Designing a minibinder against a Bacteroidota PIN domain protein

The starting design is a helical minibinder of 94 residues that lies against its target, a PIN domain-containing protein from Bacteroidota, mainly through its third, fourth and fifth helices. All structures and changes in binding described here are computational predictions, and none has been confirmed by measurement.

Target sequence: MLYQVIIVVDTNIIFSGVLNPNGRISDLLLNSFQSFDFYAPTFILEELKKHRGKLLQISKLEEHELDFIQGVIIKKVKLIDIENISSKIWEKSLNLVHDVDEFDAPFIALSLQLKSPLWTGDKKLIRGLNKKGFNLVLDTKTISKMR

Starting design: NDDVEELVDIMLEEFEEEFGDNDDDMKKMFKYIEQIIEEVEENSGDPFDLIVDVRKAIYDDFGDELDEEMDDEIDDVWDEIFASRDFRRIIFRN

The binder's third helix rests Phe48, Ile51 and Val52 against target Ile58. From the fourth, Asp79 hydrogen bonds to the target between Ser16 and Ile25, and Phe82 lies against Leu19 and its neighbours. From the fifth, Arg85 and Arg88 meet an acidic patch of target Asp101, Asp104 and Asp122, while Phe92 sits among target Phe15, Leu19, His51, Lys54 and Leu55. Each trial makes one substitution in the template, meaning the best design so far, and is compared with it.

What does D61R, a charge reversal in the third helix, do? Predicted binding is unchanged, and the template stays. Neither aspartate nor arginine makes a lasting contact with the target here, which probably explains why the charge matters so little. Elsewhere, binder Arg88 gains contact with target Phe103 as Arg93 loses it.

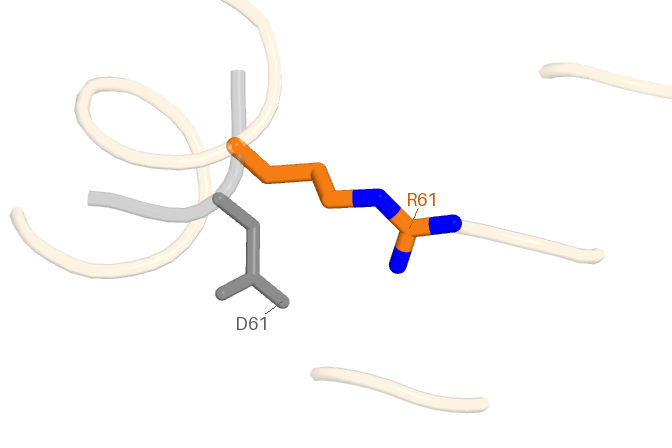
D61R, with no target residue near enough to draw; close-ups show the old side chain in gray, the new one in orange and target residues in blue. Dashes in these pictures mark polar contacts in a single prediction; the text counts only contacts that most of the models share.

How does the design respond to F92L in the fifth helix? Predicted binding is improved, and this becomes the template. The phenylalanine lay against target Phe15, Leu19, His51, Lys54 and Leu55, with a backbone hydrogen bond to His51, whereas leucine only grazes His51. Meanwhile binder Asp46 and Asp49 gain hydrogen bonds to target Gln57, and Val52 shifts from Gln57 to Lys60. The local losses cannot explain the gain, so one possibility is that removing the ring lets the rest of the binder settle more favorably.

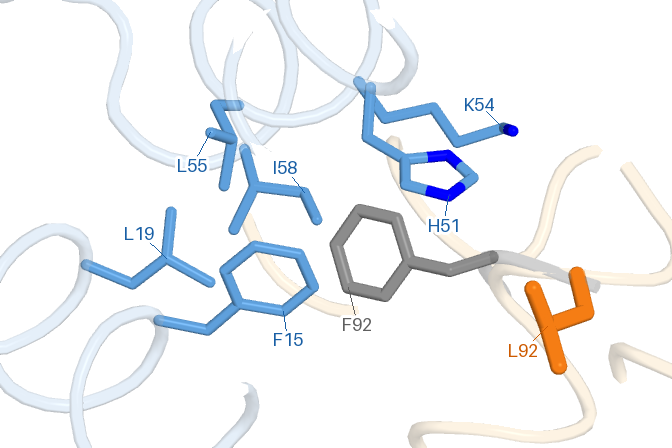
F92L beside target Phe15, Leu19, His51, Lys54, Leu55 and Ile58.

What happens with F82N in the fourth helix? Predicted binding is sharply reduced, so Phe82 stays. Its ring covers target Ser16, Leu19, Asn20 and Ile58, while asparagine reaches only Ser16 and Leu19. The backbone hydrogen bond from this position to target Asn12 goes too, as do the binder's bonds to Gln57. A small polar amide is probably a poor cover for a surface built around leucine and isoleucine.

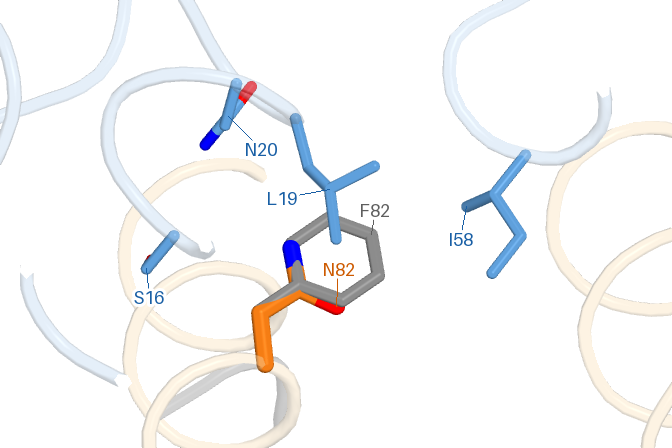
F82N with target Ser16, Leu19, Asn20 and Ile58.

What is the effect of I91V, which shortens a fifth-helix side chain by one carbon? It underperforms in silico by a wide margin and is dropped. Valine keeps the backbone hydrogen bond to target Lys54 but loses isoleucine's packing against His51 and Lys54. Binder Leu92 moves onto target Phe15 and His51, while the bonds from Asp46 and Asp49 to Gln57 disappear. The extra carbon may help set how this end of the binder sits, which would make even a conservative change costly.

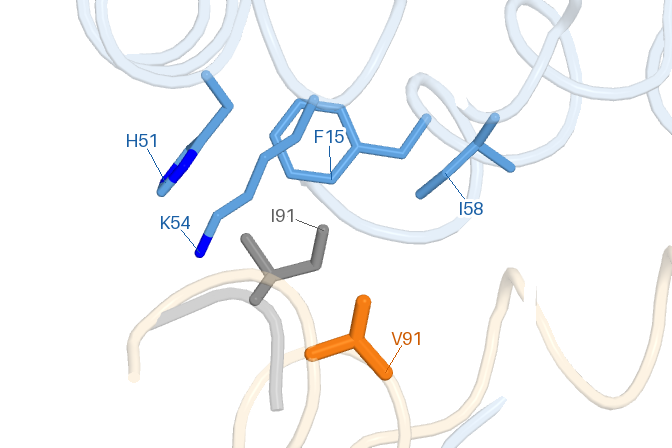
I91V near target Phe15, His51, Lys54 and Ile58.

How does R89I, also in the fifth helix, fare? It is predicted to be tolerated, without displacing the template. Arg89 only brushes target Val100 and Asp101, and isoleucine holds no contact at all. Although close to the acidic patch, this arginine appears to contribute little to it.

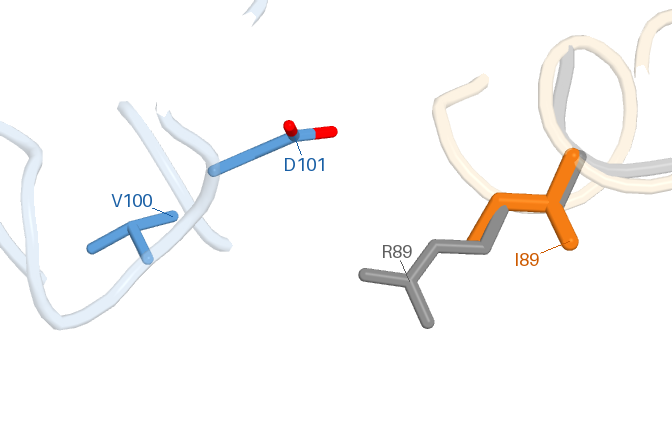
R89I next to target Val100 and Asp101.

What follows from D79L in the fourth helix? It is predicted to be severely damaging, and Asp79 is retained. The aspartate hydrogen bonds to target Ser16 and Asn20 and to the backbone of Arg24 and Ile25. Leucine rests against Arg24 and Ile25, but its only hydrogen bond runs from its own backbone to Ser16. Binder Arg55 also loses its bonds to target Leu19 and Asn20. Backbone amides at the start of a helix are good partners for a carboxylate, and leucine likely covers these polar groups without satisfying them.

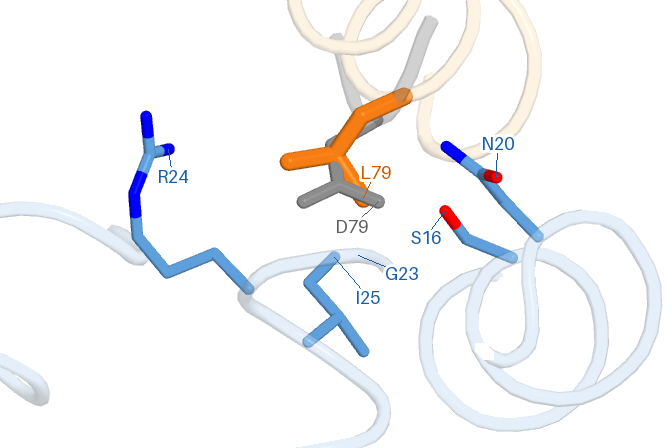
D79L among target Ser16, Asn20, Gly23, Arg24 and Ile25.

What about D75Y, one turn earlier in that helix? The variant outperforms the template in silico and replaces it, carrying F92L along. Both residues make a backbone hydrogen bond to target Asn20, but tyrosine also lies against Asn22 in the same target loop. No other contact changes. A flat ring can stack on an asparagine amide, so the likely benefit is added contact area with the existing bond preserved.

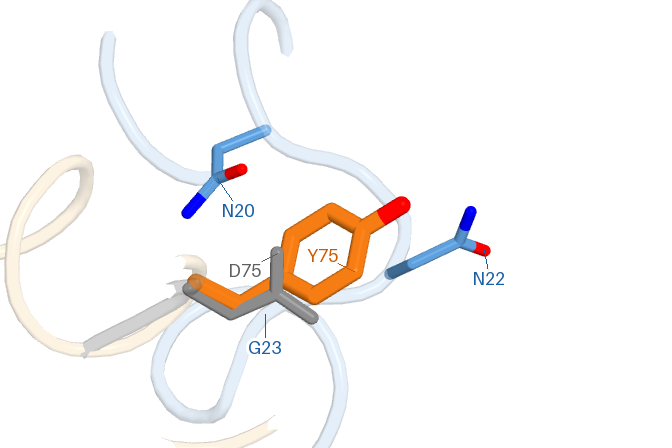
D75Y alongside target Asn20, Asn22 and Gly23.

How does W78Y, an exchange of aromatic residues in the fourth helix, turn out? Predicted binding is reduced, so the tryptophan remains. Either ring makes only glancing contact with target Ser16 and Asn20, so direct contacts do not explain the result. Nearby, binder Arg55 and Phe87 lose their hold on target Leu19, and Phe82 loses its backbone bond to Asn12. The larger tryptophan may support these residues from within the binder.

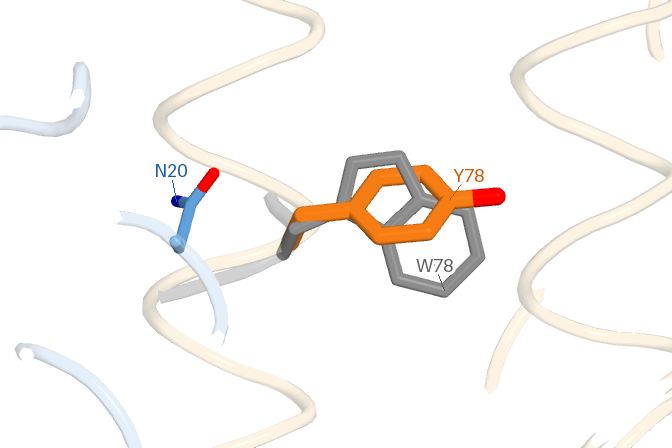
W78Y close to target Asn20.

What comes of N22E, in a loop of the binder? Predicted binding is unchanged, and the substitution is not kept. Neither asparagine nor glutamate engages the target from this position, so the added charge presumably has nothing there to act on.

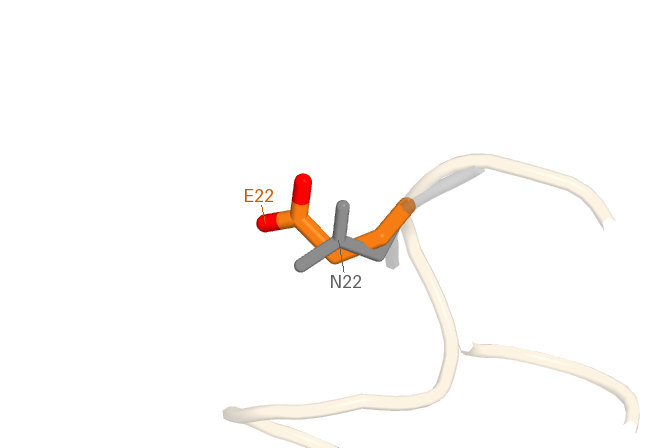
N22E, with no target residue close enough to be shown.

What does D79L do now that the template contains Tyr75? Predicted binding is again greatly reduced, and the template stands. This time the complex has no reliable modelled arrangement, so the leucine's contacts cannot be described. It cannot reproduce the aspartate's side-chain hydrogen bonds around target Ser16 to Ile25, and the nearby tyrosine apparently does not compensate.

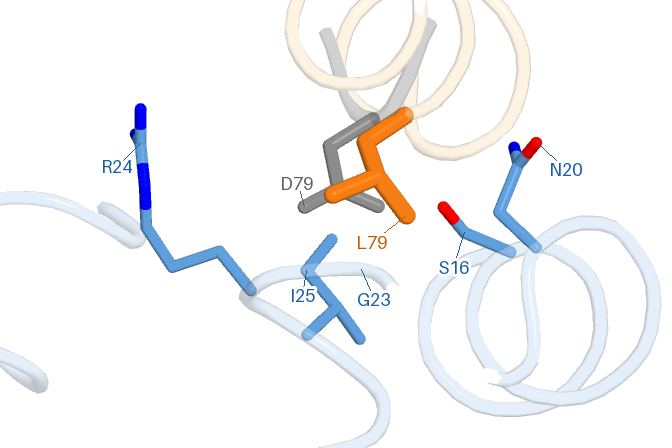
D79L with target Ser16, Asn20, Gly23, Arg24 and Ile25.

Does S44A, in a binder loop, make a difference? It performs about the same in silico and is set aside. Neither serine nor alanine holds a contact with the target, consistent with a hydroxyl group that plays no part in the interface.

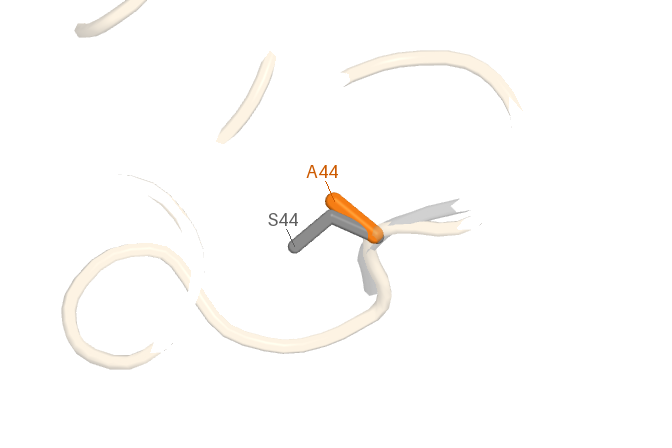
S44A, with no target residue within drawing distance.

What is the result of R85K in the fifth helix? The exchange is predicted to be tolerated, and Arg85 stays. Arginine forms a salt bridge with target Asp122, hydrogen bonds to the backbone of Val100 and lies against Lys124. Lysine still touches Asp122 but pairs with Asp101 and Asp104, while binder Arg88 gives up its bridges to Asp101 and Asp122. The acidic patch seems able to share its partners in more than one way when the positive charge is kept.

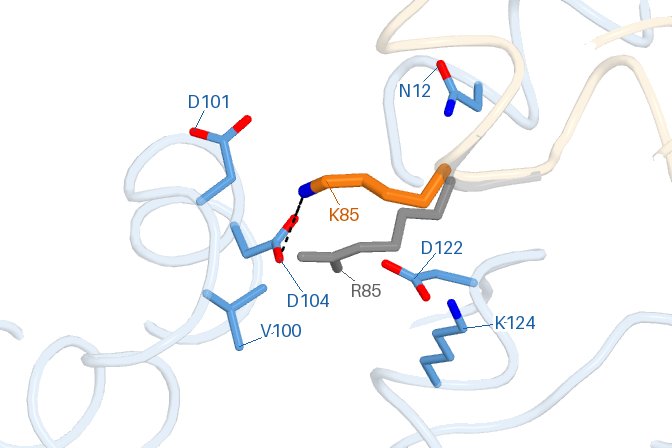
R85K amid target Asn12, Val100, Asp101, Asp104, Asp122 and Lys124.

Where does E17D, in the first helix, lead? Predicted binding is unchanged, leaving Glu17 in the template. Glutamate forms a salt bridge with target Lys123, which the shorter aspartate scarcely reaches. The bridge may be dispensable because binder Glu14 and Glu80 also pair with that lysine.

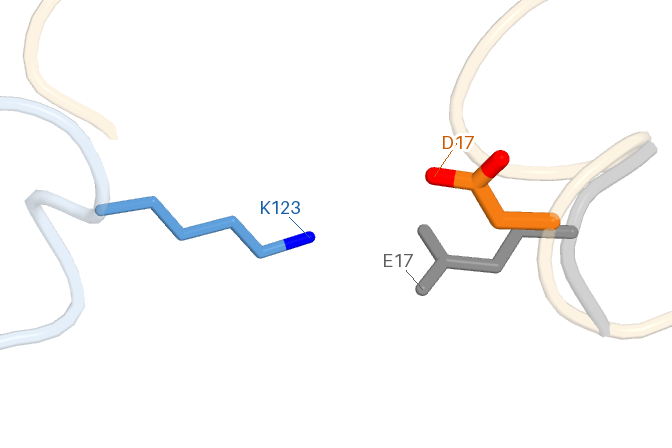
E17D opposite target Lys123.

How does F82M in the fourth helix compare? It underperforms in silico and is not adopted. Methionine keeps the backbone bond to target Asn12 and the packing on Ser16 and Leu19, but misses Asn20 and Ile58. Binder Phe87 also loses contact with Ile58. The penalty is smaller than with asparagine, suggesting that hydrophobic character helps but that the breadth of the ring matters as well.

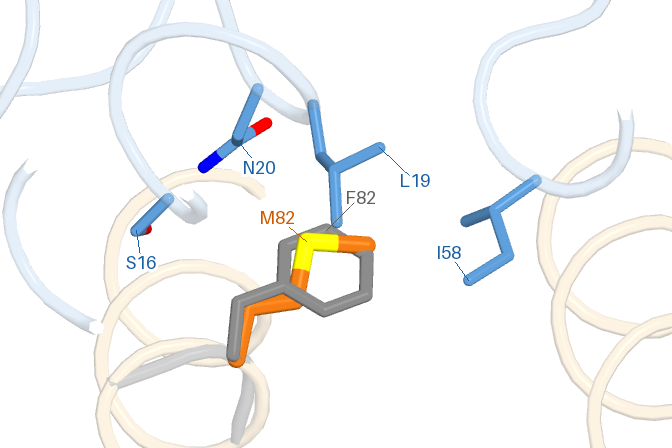
F82M against target Ser16, Leu19, Asn20 and Ile58.

What does N94I do at the binder's C-terminus? It is predicted to be strongly damaging, so Asn94 is kept. Asparagine lightly touches target Lys54, whereas isoleucine makes only faint contact with Thr11, Glu47, His51 and Phe103. Binder Ile91 loses its packing on His51, and Asp46 and Asp49 lose their bonds to Gln57. The hydrophobic end may draw the tail into a position that disturbs more useful contacts.

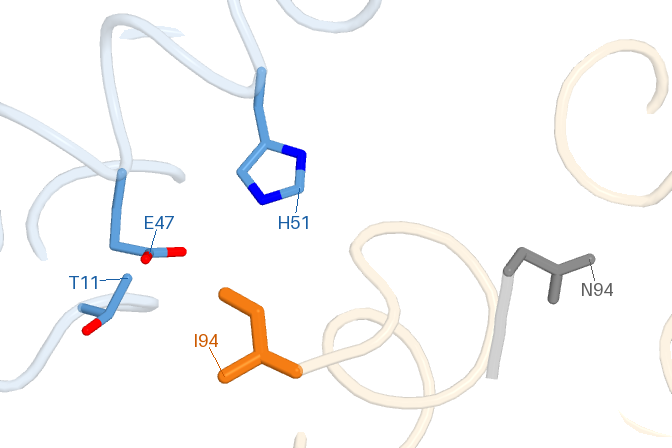
N94I, with the old binder superimposed on the new pose, near target Thr11, Glu47 and His51.

And what of R88F in the fifth helix? Predicted binding is heavily reduced, and the arginine stays. Arg88 forms salt bridges with target Asp101, Asp104 and Asp122 and lies against Asn12 and Phe103. Phenylalanine instead contacts Thr11, Asn12 and Phe15, and binder Phe87 and Ile91 lose packing on target Ile58 and Lys54. The ring's new contacts probably cannot repay the loss of a positive charge among clustered aspartates.

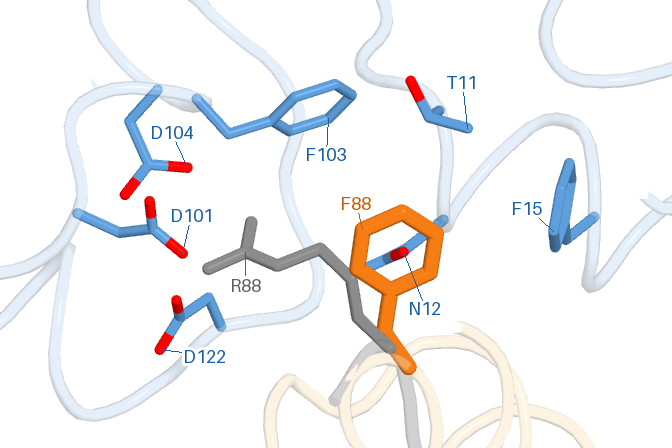
R88F surrounded by target Thr11, Asn12, Phe15, Asp101, Phe103, Asp104 and Asp122.

The best design overall is D75Y+F92L. Its predicted binding is greatly improved over the start, and its interface is modelled with confidence.

Final design: NDDVEELVDIMLEEFEEEFGDNDDDMKKMFKYIEQIIEEVEENSGDPFDLIVDVRKAIYDDFGDELDEEMDDEIYDVWDEIFASRDFRRIILRN

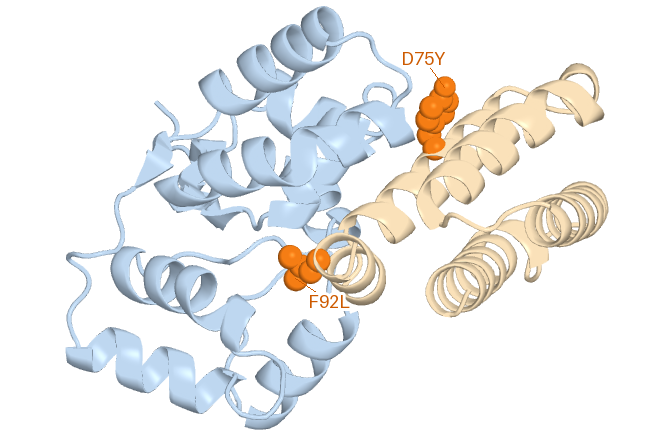
The whole final complex, with the target in pale blue, the binder in pale orange and the side chains that differ from the start as orange spheres.

Against this target, the predictions favor a binder anchored by Asp79, Phe82, Arg88 and Ile91. Position 79 calls for a carboxylate to bond with target Ser16, Asn20 and the backbone of Arg24 and Ile25. Position 82 calls for a broad hydrophobic ring over Leu19 and Ile58, position 88 for a positive charge among the target's aspartates, and position 91 for isoleucine's reach toward His51 and Lys54. Around these, the predictions prefer tyrosine at 75, tryptophan at 78 and leucine over phenylalanine at 92, and accept arginine or lysine at 85. The substitutions tried at 17, 22, 44, 61 and 89 make little predicted difference. The modelled results argue against hydrophobic replacements at 79, 88 and 94, and against trimming the side chains at 78, 82 and 91.